Scientist: The target is a bacterial TGS domain-containing protein: MEEPGLNRVIRAGYELLNLQTYFTAGPNEVRAWTIRVGSTAPEAAAVIHTDFQKGFIRAEVIGFEDYVTHRGEQGAKDAGRWRLEGKEYVVADGDVIHFRFNV

The starting binder is a nanobody: DVQLVESGGGLVQPGGSLRLSCAASGFTSSIDSMSWFRQAPGKEREFIGAIQIRSGLAYYADSEKGRFTISRDNSKNTLYLQMNSLRPEDTAVYYCAAEEASPDPYLGAIVYWGQGTLVTVSS

Predicted structure:
């Protein structure tokens, strides 16, 4: 962000509304998703589509720092930083998540 | 085609042990994990755990602690579930599954299911 003032307004809005961000990463793109702080993995999945929550099996999670440090999903997996988390996992800000769901 | 054939189910007494096998064939390179599930009568299918094919690391649902072990024999492409200290509550049809990652992270995983093997834990 080249606009420092806009970043501050966005961050302040997120804090005021108790919001945080997680990411989904595909072969061609990374997307950011906004959730309430304290959301469980199924609740976070529902932001993408209710079917993700309804058919939730598990979340495959890499923390933001690990994703950056190890240069993506494969690097994080090779470093042992890739995790499987269940229905009670509370999503952390910046998590890179791949939901596995069954519909 | 991907095929999964479970075996090893049967009647076992409480406190007993049982090892389930899942013979797999027809895997593509996009198959990245294998899993065990179970479905007790009148209940939804329940995830037990998974093994990542590349790393060999096994992961278990929070509800399964210490009694079940997942392993895989790469040379035979066979997944195992070792169940110890069995209880009547473990009575269920046990399913092997293989999961294919979608290149689109917004589509569900393609899941290939076996036919299941019945485990009955009863005195």
């Amino acid at each position: 962000m080249e606009e420092p003032g806009l970043n501050r307004v966005i961050r302040a809005g997120y804090e005021l509304l108790n919001l945080q961000t997680y990411f989904t990463a595909g072969p061609n793109e990374v997307r950011a998703w906004t959730i309430r702080v304290g959301s469980t993995a199924p609740e976070a999945a529902a932001v993408i589509h209710t079917d993700f929550q309804k058919g939730f099996i598990r979340a495959e999670v890499i923390g933001f720092e690990d994703y950056v440090t190890h240069r993506g999903e494969q690097g994080a997996k090779d470093a042992g930083r890739w995790r499987l988390e269940g229905k009670e996992y509370v999503v952390a800000d910046g998590d890179v998540i791949h939901f596995r769901f069954n519909v | 085609d991907v095929q999964l054939v479970e075996s090893g189910g049967g009647l076992v007494q409480p406190g007993g042990s049982l090892r389930l096998s899942c013979a797999a064939s027809g895997f593509t390179s996009s198959i990245d994990s294998m899993s065990w599930f179970r479905q007790a009568p009148g209940k939804e299918r329940e995830f037990i755990g998974a093994i990542q094919i590349r790393s060999g690391l096994a992961y278990y649902a929070d509800s399964e602690k210490g009694r079940f072990t997942i392993s895989r024999d790469n040379s035979k492409n066979t997944l195992y579930l070792q169940m110890n200290s069995l209880r009547p509550e473990d009575t269920a049809v046990y399913y092997c599954a293989a999961e294919e990652a979608s290149p689109d992270p917004y589509l569900g995983a393609i899941v290939y299911w076996g036919q299941g093997t019945l485990v009955t834990v009863s005195s």

What is the site like?

Colleague: Numbering each chain sequentially, the target offers a strand running through His98, Phe99, Arg100 and Phe101, hydrophobic side chains including Phe52, Ile57, Trp82 and Leu84, and charges at Glu29, Arg31, Arg58, Glu60 and Lys77. All structures and binding outcomes here are computed estimates, not measurements.

Scientist: What does D32Y/Y59F/E99Y do, with one substitution in each CDR loop?

Colleague: It is predicted to be deleterious. Two acids become aromatic and a hydroxyl disappears, but neither this candidate nor the starting nanobody docks reliably, so contacts cannot explain why.

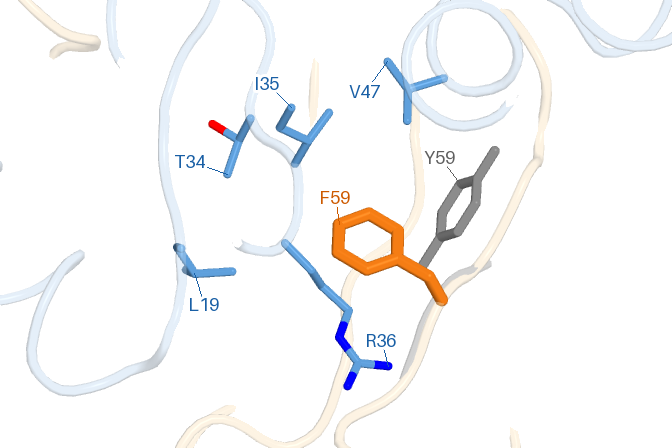
Y59F near target Leu19, Thr34 and Arg36, with the old binder overlaid on the new pose, the old side chain gray, the new orange and target residues blue. These views use one predicted model apiece and draw its polar contacts as dashes; some don't hold up in repeat predictions, and the text doesn't count them.

Scientist: And D32S/Y59V/Y106F?

Colleague: This is also predicted to be deleterious. It removes a charge and two tyrosine hydroxyls, and its placement remains uncertain.

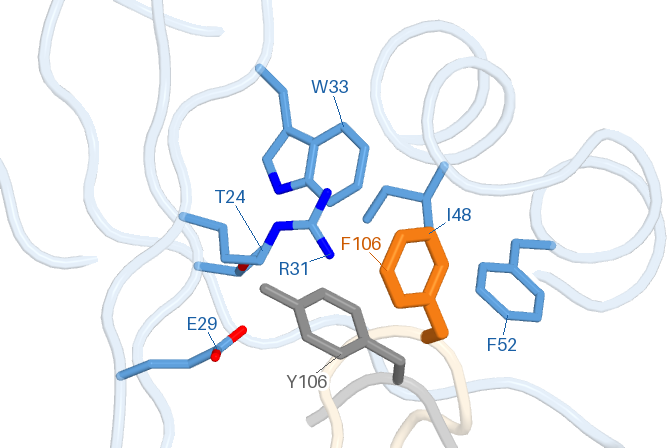
Y106F with target Thr24, Glu29 and Arg31.

Scientist: What about S29D/E99K/Y106R?

Colleague: Again, the prediction is deleterious. CDR1 gains an acid and CDR3 becomes more positive, without a dependable pose emerging.

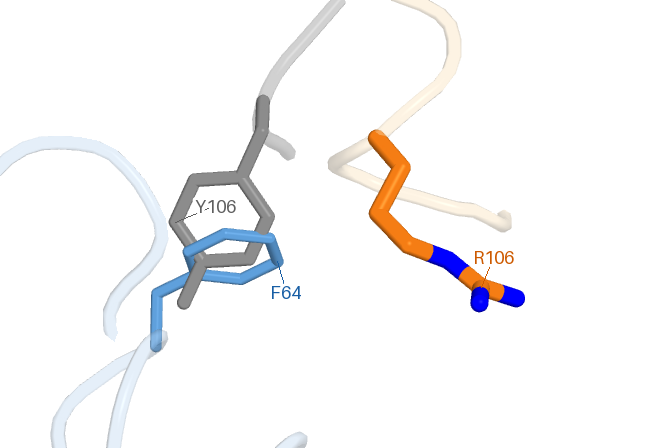
Y106R near target Phe64, with the old binder overlaid on the new pose.

Scientist: And Y106W alone?

Colleague: It is predicted to be neutral. A larger ring in CDR3 leaves the docking unresolved.

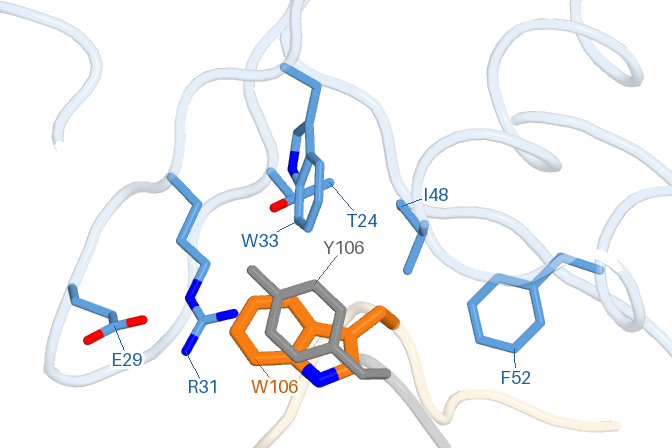
Y106W with target Arg31, Trp33 and Phe52.

Scientist: How does P103A fare?

Colleague: That too is predicted to be neutral. Removing proline may loosen CDR3, but no clear interface appears.

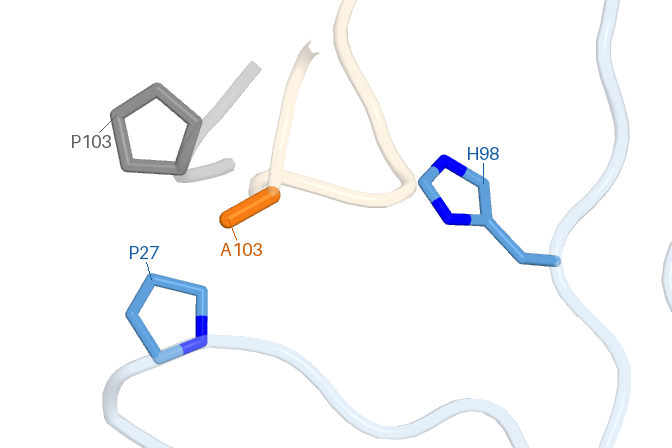
P103A with target Pro27 and His98.

Scientist: What about R54Y/E99D/Y106W?

Colleague: The combination is predicted to be deleterious. CDR2 loses a positive charge while CDR3 gets a shorter acid and a larger ring. There are no trustworthy contacts to interpret, and the starting nanobody remains the parent sequence.

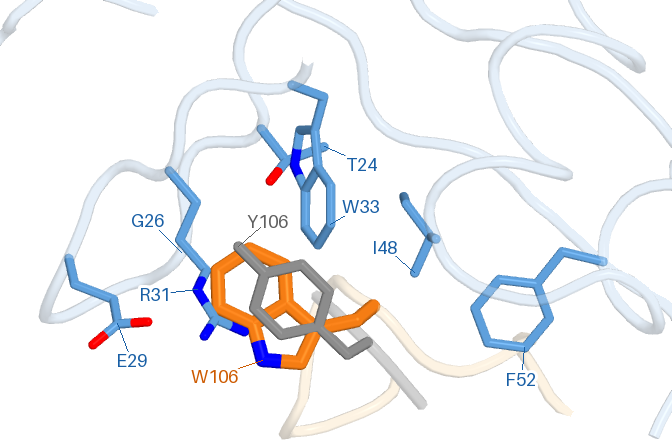
Y106W with target Thr24, Glu29 and Trp33.

Scientist: And S55D/P105G/G108S?

Colleague: This is predicted to be strongly beneficial and becomes the parent sequence. The nanobody now has a defined pose, with its CDR2 Asp55 forming a salt bridge to target Lys77. In CDR3, Ser108 hydrogen-bonds to target His98, rests against Arg100 and pairs backbone to backbone with Phe99 and Phe101. Binder Gly105 only grazes the target's Ala25 to Pro27 stretch and His98. Exchanging rigid proline for glycine may let CDR3 align with the target strand, though no substitution can be credited individually.

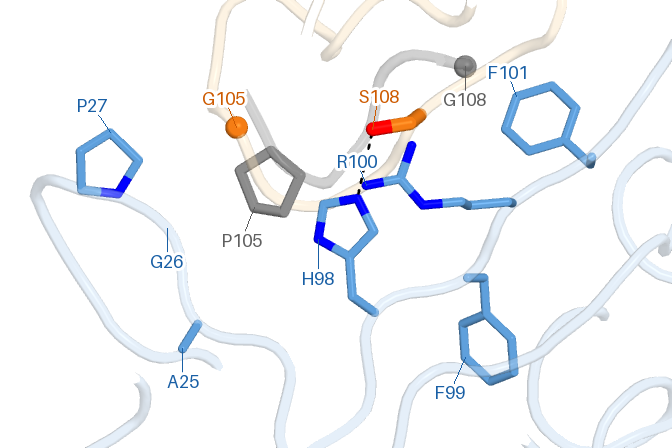
G108S and P105G with target Pro27 and His98 through Phe101.

Scientist: What does R54K/Y59F/S108T do?

Colleague: It is predicted to be deleterious. Binder Lys54 avoids the like-charge approach that arginine makes to target Lys77, but finds no stable contact. Binder Phe59 still touches target Trp82 and Leu84, yet loses tyrosine's hydrogen bonds and packing with Arg58 and Glu60. Binder Thr108 drops a backbone hydrogen bond to target His98. These losses may outweigh any relief from repulsion.

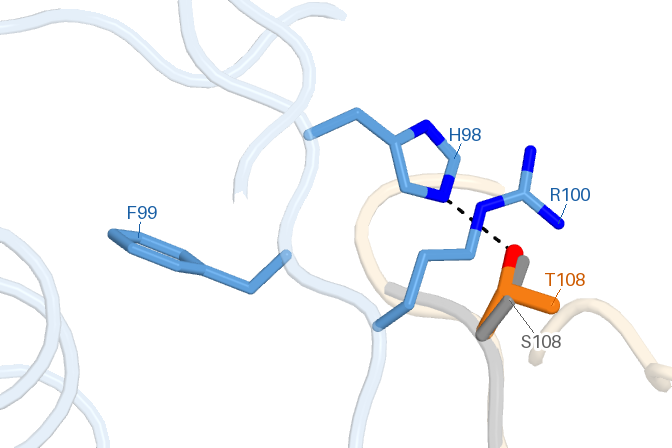
S108T with target His98, Phe99 and Arg100.

Scientist: And L107Y, in CDR3?

Colleague: The substitution is predicted to be beneficial and joins the parent sequence. Like leucine, tyrosine lies against target Phe52 and Phe101, and its ring plausibly fits that aromatic patch better. The gain comes despite binder Gln52 losing contact with target Trp82.

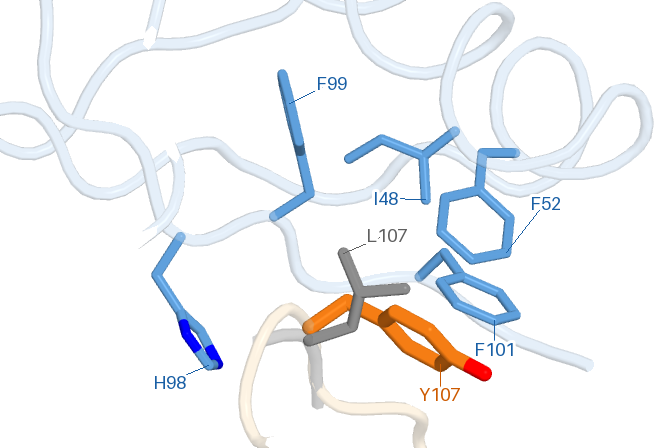
L107Y with target Ile48, Phe52 and Phe101.

Scientist: What about Y59W, in CDR2?

Colleague: It is predicted to be deleterious. Tryptophan keeps contact with target Arg58 and Leu84, but gives up hydrogen bonds to Arg58 and Glu60 and packing against Glu60 and Trp82. Binder Leu57 and Ala109 also lose contacts, suggesting that the bulkier ring shifts the interface.

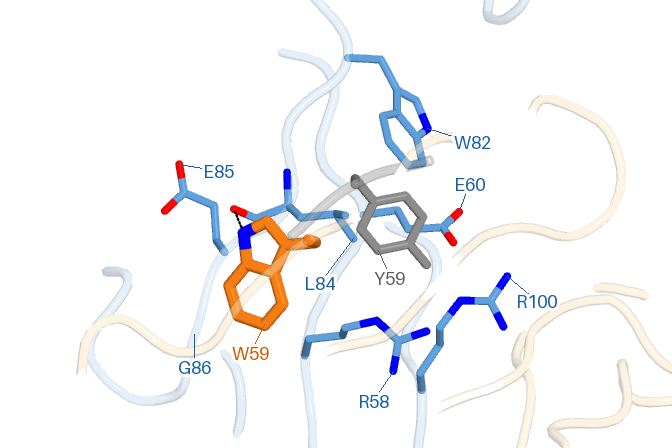
Y59W with target Arg58, Glu60, Trp82 and Leu84.

Scientist: How does E99Q/G105L/A109I fare?

Colleague: This candidate is predicted to be strongly deleterious. Binder Glu99 forms salt bridges with target Arg58 and Arg100, whereas glutamine manages only hydrogen bonding to Arg100. Binder Leu105 gains packing against target Pro27, and binder Ile109 reaches target Val103, but framework Phe37 and Phe47 lose contacts. Neutralizing the acid is a plausible cause, although losing glycine's flexibility could also matter.

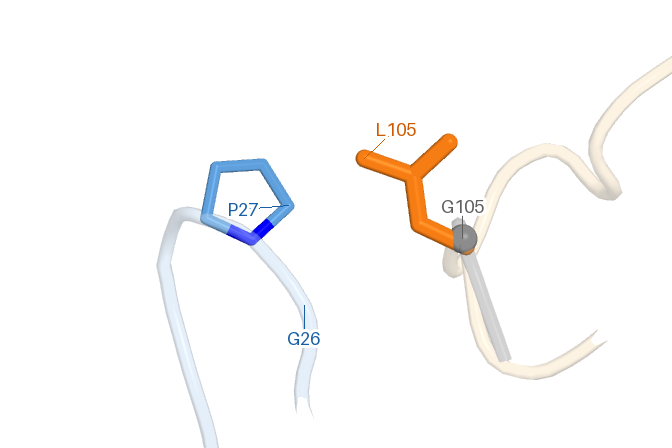
G105L with target Gly26 and Pro27.

Scientist: And Y59F/Y106W/S108Y?

Colleague: The prediction is again strongly deleterious. Binder Phe59 loses the hydrogen bonds to target Arg58 and Glu60. Binder Trp106 gives up hydrogen bonding to target Glu29 and packing along Thr24 to Gly26. Binder Tyr108 preserves the strand pairing but loses a backbone hydrogen bond to target His98. The larger rings may keep CDR3 from seating closely.

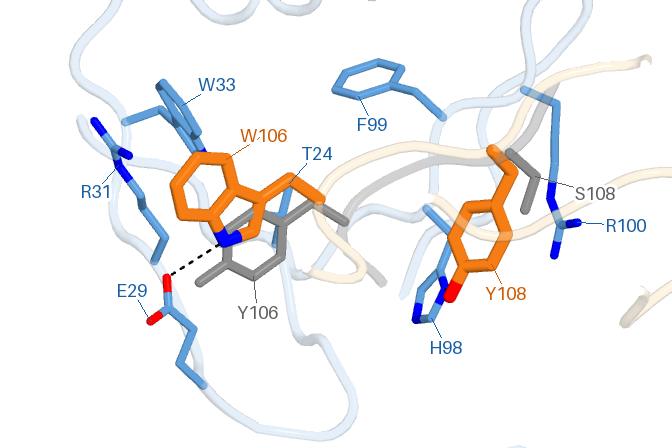
Y106W and S108Y with target Glu29, Arg31, His98 and Arg100.

Scientist: What about Q52E/Y106R/A109I?

Colleague: It is predicted to be beneficial, and all three enter the parent sequence. In CDR2, Glu52 turns a hydrogen bond with target Lys77 into a salt bridge. Binder Arg106 does likewise with target Glu29 and hydrogen-bonds to Thr24. Binder Ile109 extends alanine's contact with target Phe101 to Val103. Together, these gains apparently outweigh the like charges now close together: binder Glu52, Asp104 and Arg106 lie near target Glu60, Glu29 and Arg31, respectively.

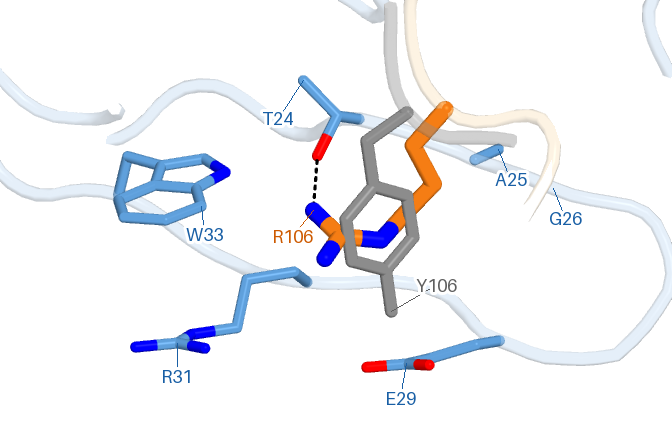
Y106R with target Thr24, Glu29 and Arg31.

Scientist: And Y59F/Y107F/S108T?

Colleague: These are predicted to be strongly deleterious together. Their packing partners persist, but binder Phe59 loses hydrogen bonds to target Arg58 and Glu60, and binder Thr108 loses one to target Arg100. The bridge from binder Asp55 to target Lys77 also disappears. Even conservative substitutions may thus disturb polar contacts across the interface.

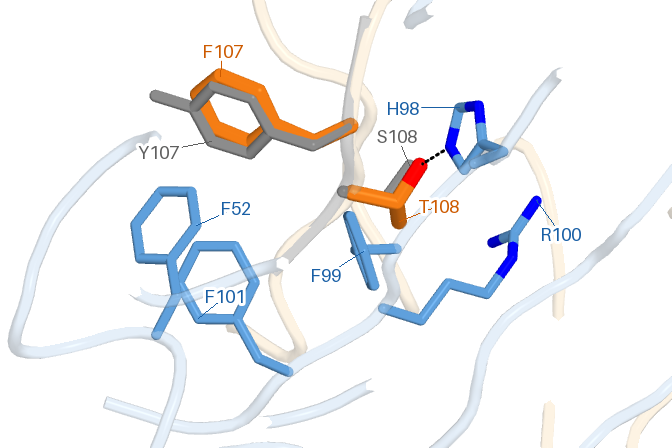
S108T and Y107F with target Phe52, His98, Arg100 and Phe101.

Scientist: What does Y59D/G105L/S108D do?

Colleague: It is predicted to be strongly deleterious. Binder Asp108 gains a salt bridge to target Arg100 but loses a backbone hydrogen bond to His98, while binder Leu105 leans against target Pro27. The binder's short Asp59 no longer engages target Arg58 or Glu60, and its Asp55 parts from target Lys77. The new charge pair seems unable to compensate.

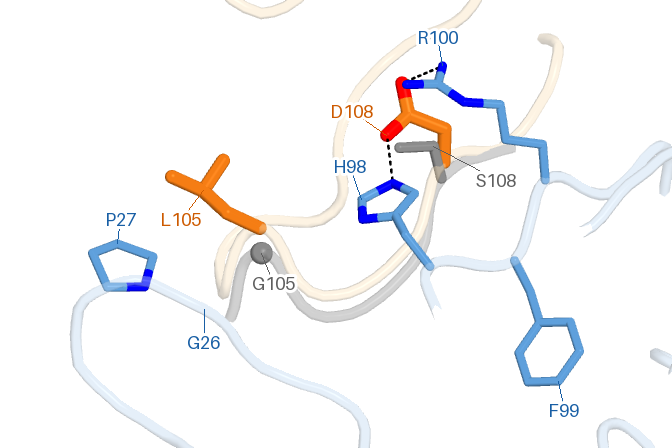
S108D and G105L with target Pro27, His98 and Arg100.

Scientist: How about R106E/Y107F/I110H?

Colleague: That is predicted to be strongly deleterious too. Binder Glu106 bridges to target Arg31 but now faces a like charge in Glu29. Binder Phe107 touches more of the hydrophobic patch. However, binder His110 loses isoleucine's packing against target Ile57 and backbone pairing with Phe101, and binder Ile109 shifts from target Phe101 and Val103 to Phe52. This end of CDR3 may be slipping off the strand.

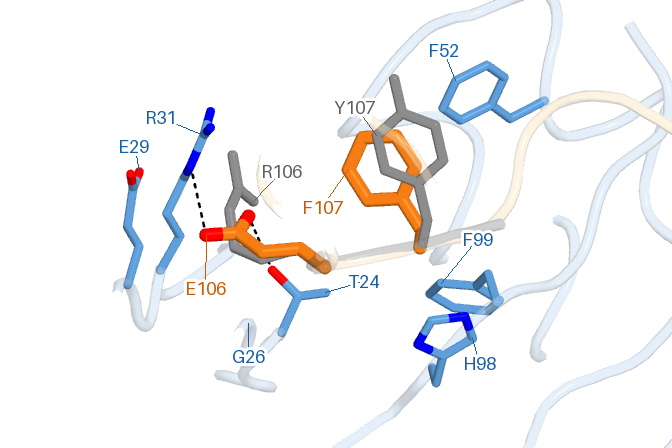
R106E and Y107F with target Glu29, Arg31 and Phe52.

Scientist: And Y59M?

Colleague: It is predicted to be neutral, so the parent sequence keeps tyrosine. Methionine loses the hydrogen bonds to target Arg58 and Glu60 but nestles against Trp82, Arg83 and Leu84, while binder Arg54 gains a hydrogen bond to target Gln74. Tyrosine's hydrogen bonds therefore look replaceable, which cautions against blaming Y59F alone in earlier candidates.

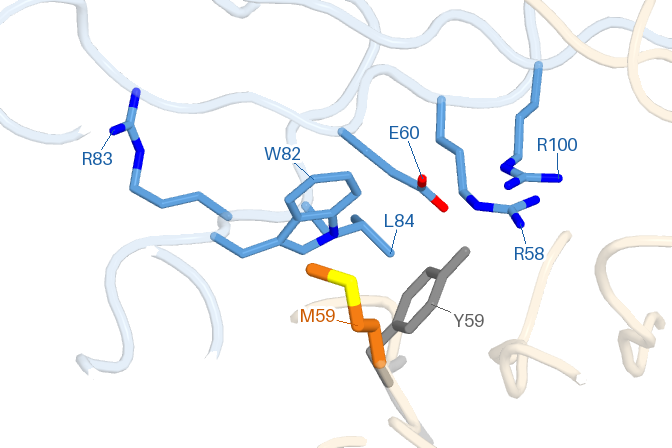
Y59M with target Trp82, Arg83 and Leu84.

Scientist: What about D104P/R106I/S108M?

Colleague: This is predicted to be strongly deleterious, and the nanobody no longer docks convincingly. The side chains that made polar contacts with target Glu29 and His98 become hydrophobic, and proline constrains CDR3. Without a reliable structure, the cause stays uncertain.

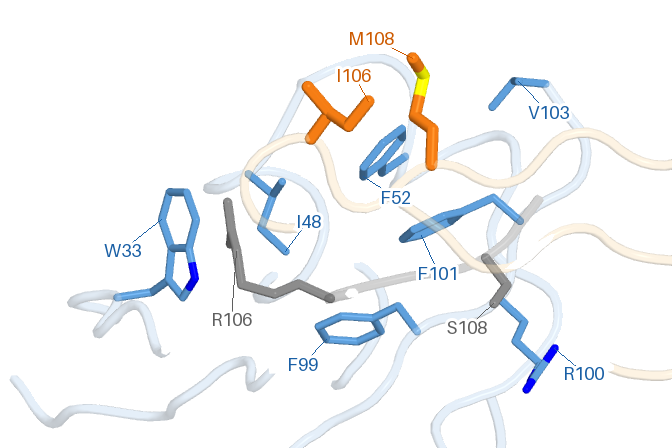
R106I and S108M overlaid on the earlier design's pose, with target Trp33, Phe52 and Phe101.

Scientist: Which design comes out best overall?

Colleague: The one carrying Q52E/S55D/P105G/Y106R/L107Y/G108S/A109I, which has a confidently modelled interface and is predicted to be far better than the start: DVQLVESGGGLVQPGGSLRLSCAASGFTSSIDSMSWFRQAPGKEREFIGAIEIRDGLAYYADSEKGRFTISRDNSKNTLYLQMNSLRPEDTAVYYCAAEEASPDGRYSIIVYWGQGTLVTVSS

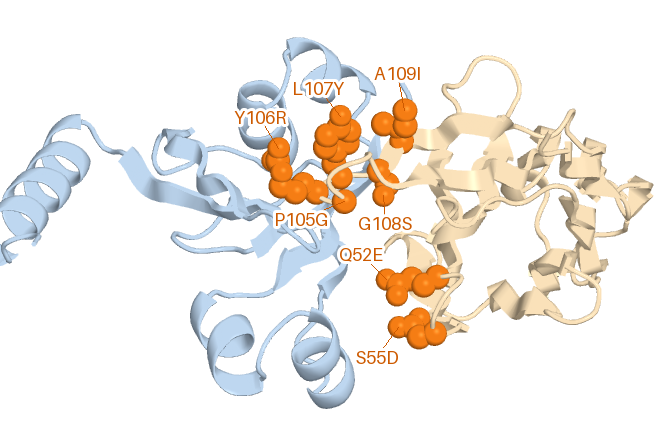
The final complex, with the target pale blue, the binder pale orange and substituted side chains as orange spheres.

Scientist: So what does this target want from a binder?

Colleague: The predictions favor a CDR3 that pairs with the target strand at Phe99 and Phe101 through binder positions 108 and 110, with small, polar serine at the first and hydrophobic isoleucine at the second. Around these, they favor flexible Gly105, Arg106 facing target Glu29, hydrophobic Ile109, and Tyr107 against target Phe52 and Phe101. Only L107Y shows a predicted benefit in isolation.

They also favor binder acids opposite the target's bases: Glu52 and Asp55 at Lys77, Glu99 at Arg58 and Arg100, and Asp32 at Arg100. Binder position 59 suits tyrosine or methionine against target Trp82 and Leu84, while framework Phe37 and Phe47 cover target Ile57.

In the binder, the predictions argue against tryptophan at 59. Less certainly, since these substitutions come in combinations, they also discourage neutralizing Glu99, enlarging Gly105 or Ser108, and replacing Ile110 with histidine.